# Substitutions in a nanobody against a Thermoactinomyces protein

The surface this nanobody covers is a helix carrying both acidic and small nonpolar side chains, a nearby strand, and an acidic loop toward the end of the chain. It belongs to the target, a PD(D/E)XK endonuclease domain-containing protein from Thermoactinomyces. All structures here are computed, so every effect on binding is a prediction, not a measurement.

Target: MAQKTYGFQAQLKVGELGEETLDAFFAEKGYEIKNVTMKEQRRGIDRIFVKDGKEVNVEYKTDALTARTGNVFIETVSSNKSGAPGWAVKTQADYVVYYVPGYKQALLLKPEYLRSKIPYWLFEYRQRPVRNKGYMTFGIPVPWEVLKKDCQVLNIDVSVDEVDSVNEEAAVGEN

Starting nanobody: EVQLVESGGGVVQPGGSLRLSCVASRIIVSEYSMAWYRQTPGNQRDWLATISSSGRRLYADSVKGRFTVSRDNAKNTVYLQMNSLRPEDTALYYCRDQYDGYWGQGTLVTVSS

Modelled complex:
């Protein structure tokens, strides 16, 4: 309520369709979904799930390119211009839910797991730039199959019926 | 204050149909993800369907093919069309604003012969 009262309606972008799908998936599993304040969003929290009185903080990431590249983009720098850290470094959620629409699967990534692996992944897979308008994002392309060995995989099987056509080419990840 | 008011519940025979309405105030339903839930005594509320701000319609497996969620933006109203109703669909049906978490008061649907 407060965020909608003070802010303009956030222009939801390329992650929006993924978020809608994940919201429905967790709702079907019996989780009540609470949206978050701007303060929580700055901490990297997109949703608070509630089940049996217990809360779990979650960040969503949707990556449409993983199905073609085979890699999860572990973002370490959001903008080289501002110096803002990437989601893999700054998130304070309990889990990052990394959704790959082309696989109909998501990974549950813990921030402590990411923190422990990033130093090794910087060496093994090398950090890569992604050009944006006026700045660069940096991340480590970690193979999906590597992450599947260490992380829980969710099969995202929600039934979707689209009223309006939406173009399929979603941009790589959320900044 | 946001208000969600459900209507359209009633008694219907198995195989019958009902259309539920949810009229919203102080929010614009087309800018929100709006959902339908139902609850039987002693159980948690079960999610049934969502119509998202982008216009996507998402359904639980238990109602897929029988229930359709829709909206009328001019009336600021969300609908649930329920077809091929079964006795296990008997429940209190709620509309929910998935973004802010507001619930309506519910409308009772009874399916019995």
């Amino acid at each position: 309520m407060a965020q909608k009262t003070y802010g303009f309606q956030a222009q939801l972008k390329v992650g929006e369709l993924g978020e809608e799908t994940l919201d429905a998936f967790f709702a079907e599993k019996g989780y009540e979904i609470k949206n978050v304040t701007m303060k929580e969003q700055r901490r990297g929290i997109d949703r608070i799930f509630v089940k049996d009185g217990k809360e779990v903080n979650v960040e969503y990431k949707t990556d449409a390119l993983t199905a073609r590249t085979g890699n999860v983009f572990i973002e370490t720098v959001s903008s080289n211009k501002s110096g803002a850290p990437g989601w893999a470094v700054k998130t304070q959620a309990d889990y990052v839910v990394y959704y790959v629409p082309g696989y109909k699967q998501a990974l549950l990534l813990k921030p402590e797991y990411l923190r422990s692996k990033i130093p090794y992944w910087l060496f093994e897979y090398r950090q890569r730039p992604v050009r944006n308008k006026g700045y660069m994002t940096f991340g480590i392309p970690v193979p999906w199959e590597v992450l599947k060995k260490d992380c829980q995989v969710l099969n995202i099987d929600v039934s979707v019926d689209e009223v309006d056509s939406v173009n399929e080419e979603a941009a790589v990840g959320e900044n | 204050e946001v208000q969600l008011v459900e209507s359209g519940g009633g008694v219907v025979q198995p195989g019958g149909s009902l259309r539920l309405s949810c009229v919203a105030s102080r929010i614009i339903v087309s800018e929100y993800s709006m959902a339908w839930y139902r609850q039987t005594p002693g159980n948690q509320r079960d999610w049934l369907a969502t119509i998202s701000s982008s216009g996507r319609r998402l359904y639980a497996d238990s109602v897929k093919g029988r229930f359709t969620v829709s909206r009328d933006n001019a009336k600021n109203t969300v609908y649930l069309q329920m077809n091929s109703l079964r006795p296990e669909d008997t429940a209190l049906y709620y509309c929910r604003d998935q973004y802010d978490g507001y619930w309506g008061q519910g409308t009772l649907v009874t399916v019995s012969s």

Numbering is sequential along each chain, with no antibody scheme. Substitutions are always in the binder.

## 1. R56->N, L58->W, D100->E

Problem: In CDR2, R56 forms salt bridges with target E20 and E162, and L58 rests on target A24, V158 and V160. In CDR3, D100 grazes target N35. What does replacing all three do?

Solution: Computed binding drops sharply, and no reliable pose emerges. Lost charge pairing or tryptophan's bulk could be responsible.

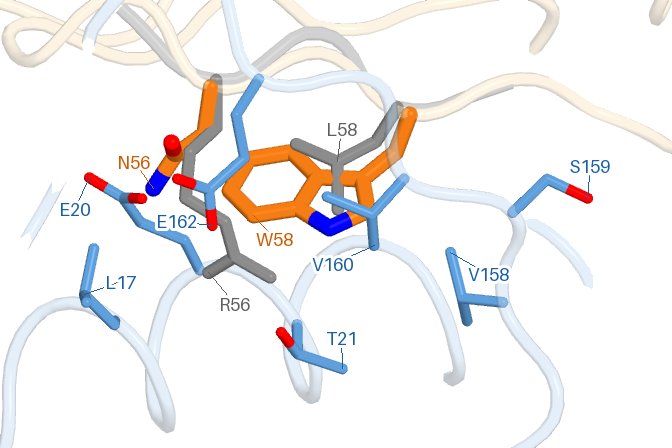
L58->W and R56->N laid onto the earlier pose, with old side chains gray, new ones orange, and target residues, including E20 and V160, blue. Only one of the repeated predictions is pictured each time, with dashes for its possible hydrogen bonds; the text follows the consensus of the predictions, so the two can differ.

## 2. L58->F

Problem: Binder L58 lies between target A24 on the helix and V158 and V160 on the loop. How does phenylalanine compare?

Solution: The mutant ranks lower, and its placement is uncertain. The rigid ring may fit less easily than leucine in this particular design.

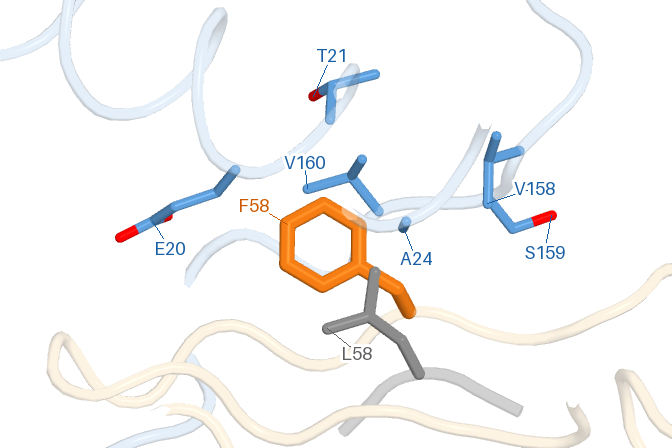
L58->F with target A24, V158 and V160.

## 3. G55->S

Problem: G55 in CDR2 skims the target loop from D161 to D164. What happens when it gains a small polar side chain?

Solution: Computed binding goes far down, with no dependable pose. Such faint contacts do not explain this; a change in CDR2 shape is one possibility.

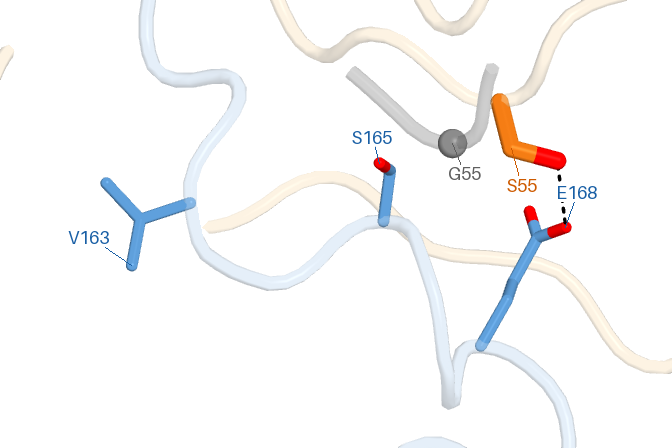
G55->S with target V163, S165 and E168.

## 4. E31->I, Y32->K, Q98->E

Problem: E31 and Y32 in CDR1 make no lasting target contact, and Q98 in CDR3 only brushes target I33 and N35. Does changing them matter?

Solution: This mutant ranks far lower and cannot be placed reliably. The original contacts offer no clear reason.

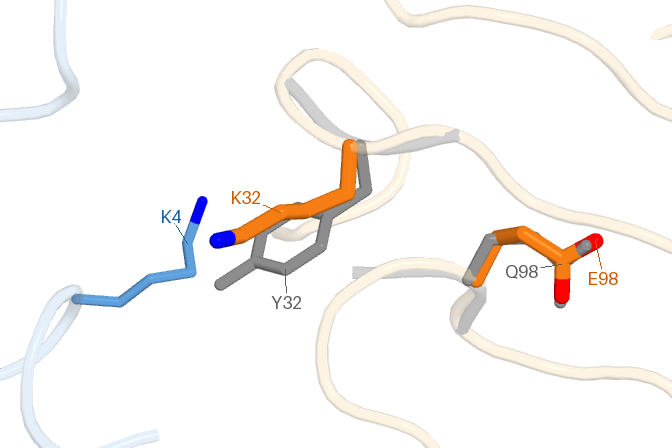
Y32->K and Q98->E laid onto the earlier pose, with target K4.

## 5. G55->L, R57->F, Y59->S

Problem: Binder G55 skims the target loop, while R57 and Y59 pair backbone to backbone with target D161 and S159. How do new side chains fare here?

Solution: Computed binding falls steeply, leaving the pose unresolved. Backbone bonds need no particular side chain, but the substitutions may disturb the shape that aligns them.

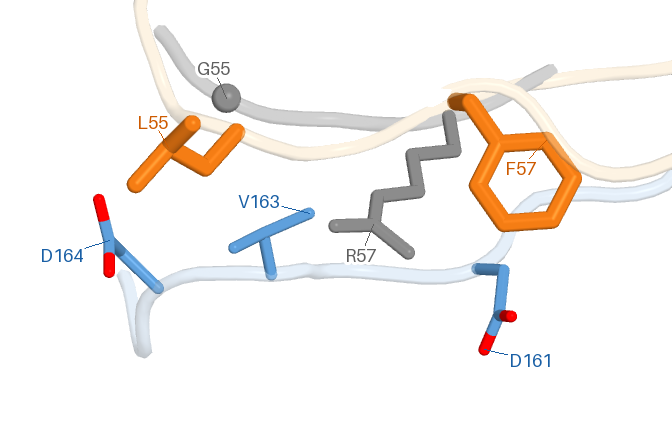
R57->F and G55->L laid onto the earlier pose, with target D161, V163 and D164.

## 6. S52->A, Y99->K, D100->N

Problem: S52 in CDR2 hydrogen-bonds to target E20. In CDR3, the Y99 backbone bonds to target N35, which binder D100 grazes. What follows from changing them together?

Solution: Computed binding goes far up, making this the best design so far. Binder A52 still lies against target E20, which gains a bond from the binder's S54 backbone. Binder K99 and N100 only brush target N35. The more positive net charge may suit this acidic surface, but no single substitution can be credited.

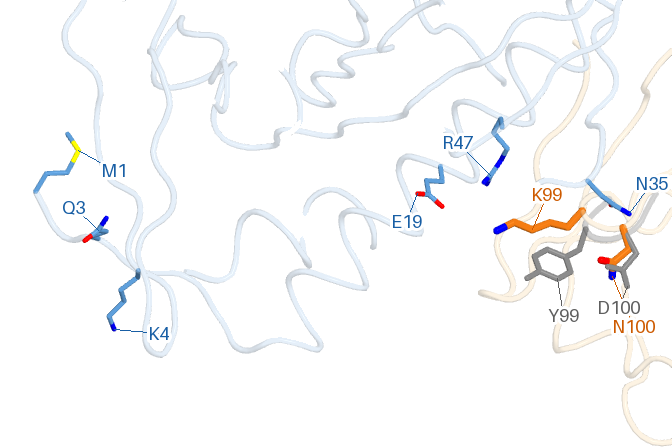
Y99->K and D100->N with target E19, N35 and R47.

## 7. A52->K

Problem: Binder A52 sits against target E20. What does a long, positive side chain do there?

Solution: The mutant ranks far lower, without a trustworthy pose. Lysine complements glutamate in charge, but there is probably too little room for it.

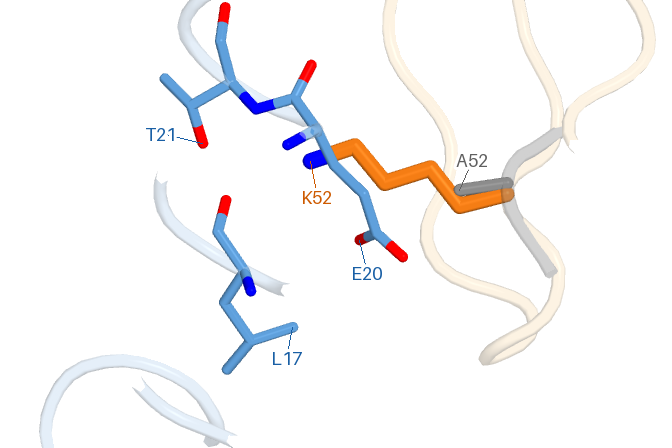
A52->K laid onto the earlier pose, with target L17, E20 and T21.

## 8. L58->F

Problem: Binder L58 still contacts target A24, V158 and V160. How does phenylalanine fare alongside the substitutions of mutant 6?

Solution: Computed binding goes up, and F58 is carried forward. The pose shifts, setting the ring against target E20, T21, A24 and V160. The binder's S54 backbone loses its bond to target E20, and binder R56 its bonds to target L17 and T21. Broader helix contact may outweigh those losses. Since the same substitution ranks lower in mutant 2, its value appears to depend on the surrounding sequence.

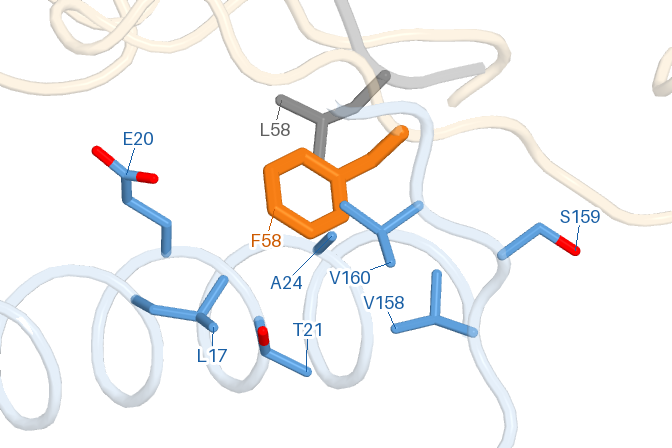
L58->F with target E20, T21, A24 and V160.

## 9. R57->F, F58->L, Y59->L

Problem: Binder R57 has a backbone bond and a salt bridge to target D161, F58 spans helix and loop, and Y59 pairs with the backbone of target S159. What if all three become different, nonpolar residues?

Solution: Computed binding drops heavily, and no clear pose is found. Losing the ring at 58 and the salt bridge may both contribute.

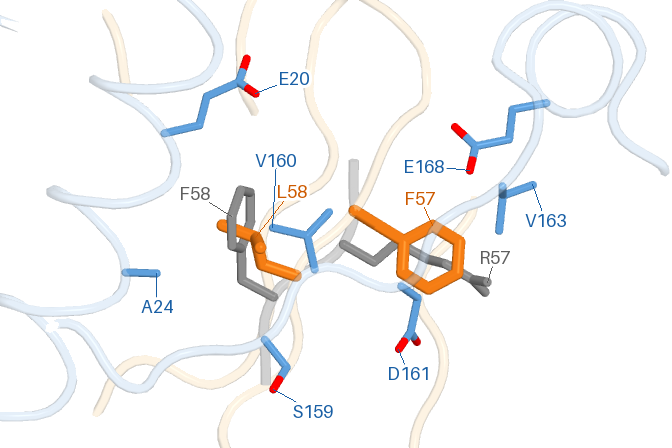
F58->L and R57->F with target A24, V160 and D161.

## 10. A52->D, S54->T, G55->D

Problem: Binder A52 touches target E20, binder S54 hydrogen-bonds to it, and G55 has no stable contact. What do two aspartates and a threonine do?

Solution: The mutant ranks far lower, its placement uncertain. Repulsion between binder D52 and target E20 is plausible, though not tested alone.

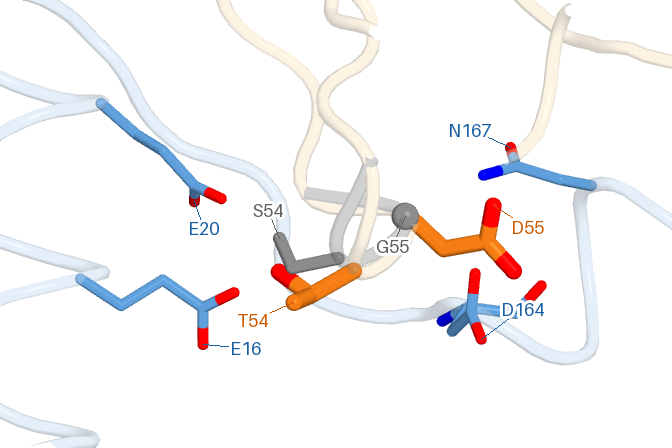
S54->T and G55->D laid onto the earlier pose, with target E16, E20 and D164.

## 11. G55->S, F58->V, R96->L

Problem: Binder G55 has no steady partner, F58 covers target A24 and its neighbors, and R96 in CDR3 bonds to the backbone of target I33. How does this combination rank?

Solution: Far lower, and without a reliable pose. Valine has less reach than phenylalanine and leucine cannot make arginine's hydrogen bond, though serine may also play a part.

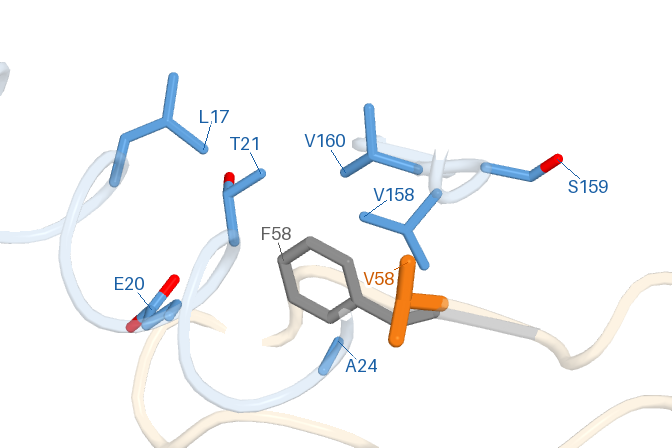
F58->V laid onto the earlier pose, with target T21, A24 and V160.

## 12. S54->N

Problem: Binder S54 hydrogen-bonds to target E20. What changes when an amide replaces its hydroxyl?

Solution: Computed binding holds about level, so S54 stays. Asparagine keeps the bond, suggesting that either donor serves. In a shifted pose, binder R56 gains bonds to target L17 and T21 and a salt bridge to target E168, with no net benefit.

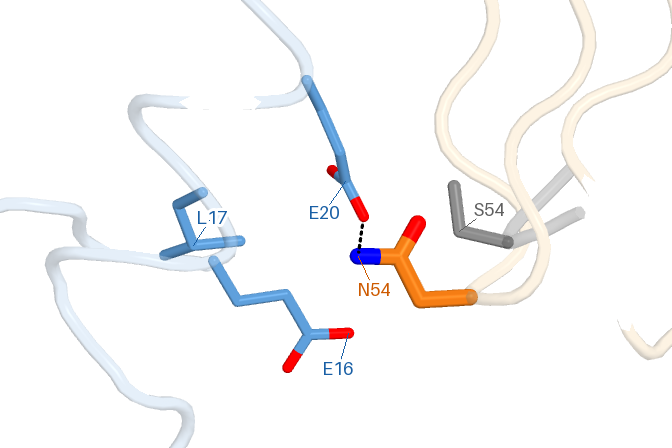
S54->N with target E16, L17 and E20.

## 13. K99->R

Problem: K99 in CDR3 brushes target N35. Does the type of positive side chain matter?

Solution: The ranking is essentially unchanged, and K99 remains. Arginine comes near the like-charged target R47, but this peripheral position seems to tolerate either residue.

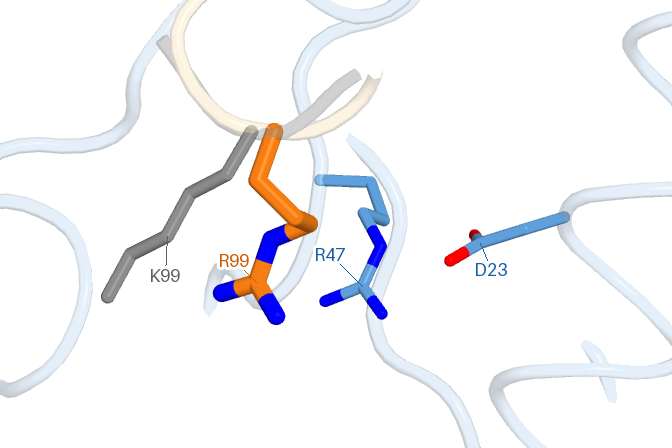
K99->R with target D23 and R47.

## 14. G101->P

Problem: G101 in CDR3 lightly touches target I33. What comes of stiffening it with proline?

Solution: Computed binding is about the same, so glycine stays. Proline grazes target N35, and binder R96, Q98 and K99 gain contacts with target E32, D23 and I33, respectively. Binder R57 loses its salt bridge to target D161, perhaps offsetting them.

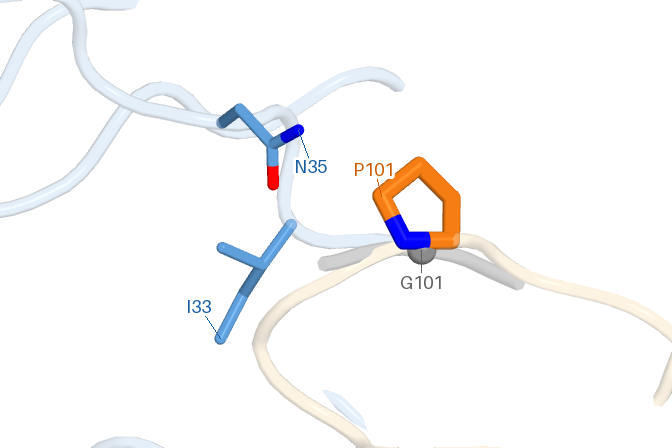
G101->P with target I33 and N35.

## 15. R56->E

Problem: Binder R56 lies along target L17 and V160 and forms a salt bridge with target E20. What does reversing its charge do?

Solution: Computed binding goes far down. Glutamate retains only the contact with target L17, while binder Y59 newly touches target D161. Trading attraction to target E20 for repulsion is the likely cause.

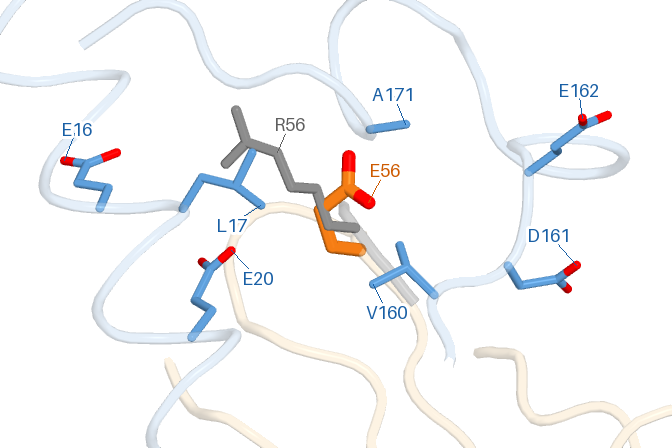
R56->E with target L17, E20 and V160.

## 16. G55->D

Problem: Binder G55 has no persistent target contact. What does aspartate do on its own?

Solution: The mutant ranks higher and becomes the best design so far. D55 makes no steady contact either, but the pose shifts. Binder S53 and the S54 backbone gain bonds to target E20, and binder R56 bonds to the backbone of target L17. The effect seems indirect, perhaps through CDR2 shape. Mutant 3 differs in both side chain and background, so its drop need not mean that glycine is required.

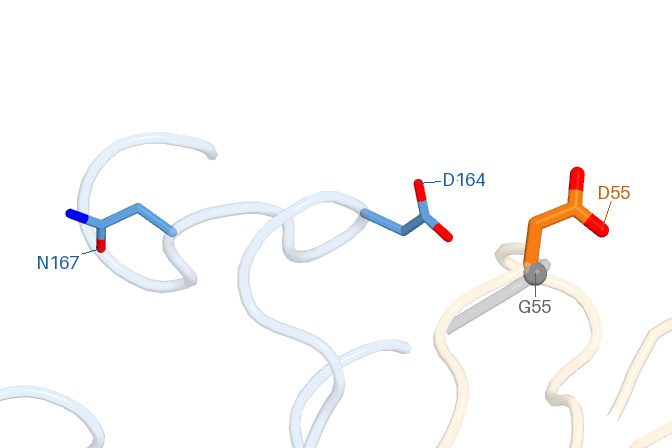
G55->D with target D164 and N167.

## 17. R57->W

Problem: Binder R57 pairs backbone to backbone with target D161. How does a large aromatic residue compare?

Solution: Computed binding goes down. Tryptophan keeps that bond and lies across target D161, E162 and V163, but binder Q44, S53 and D61 lose hydrogen bonds to target D52, E20 and S159, respectively. The added local contact apparently costs fit elsewhere.

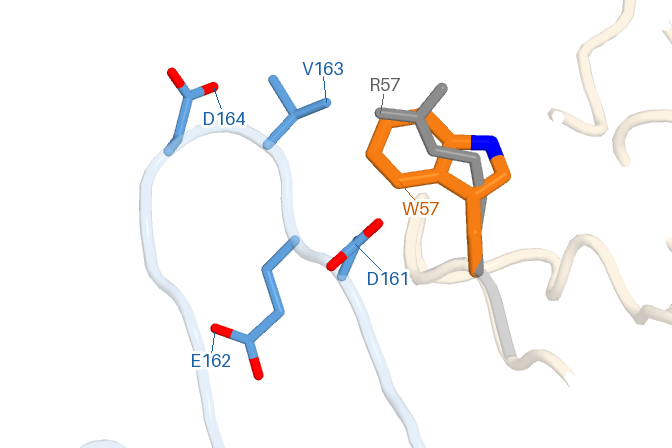
R57->W with target D161, E162 and V163.

## What the target wants

Mutant 16 is the best overall and ranks far higher than the start. It carries S52->A, G55->D, L58->F, Y99->K and D100->N, and its interface is predicted with confidence.

Final nanobody: EVQLVESGGGVVQPGGSLRLSCVASRIIVSEYSMAWYRQTPGNQRDWLATIASSDRRFYADSVKGRFTVSRDNAKNTVYLQMNSLRPEDTALYYCRDQKNGYWGQGTLVTVSS

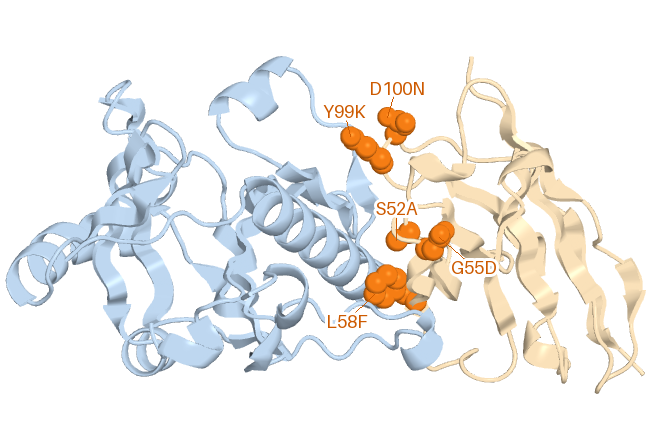
The final complex, with target pale blue, binder pale orange and side chains that differ from the start as orange spheres.

The predictions favor a CDR2 built around target E20: a small residue at binder position 52, hydrogen-bond donors at 53 and 54, and arginine at 56. Phenylalanine at 58 joins the target's helix and loop, though it is favored only with the substitutions of mutant 6 present. Aspartate at 55 appears to help indirectly.

Around this core, the backbones of binder R57 and Y59 pair with target D161 and S159. Framework W47 covers target A24, A27, E28 and V158, and binder R96 bonds to target I33.

The predictions argue against an acid at binder position 56, lysine and probably aspartate at 52, and tryptophan at 57. They favor positive charge where it has room to reach the target's acids, and they do not reward extra contact for its own sake.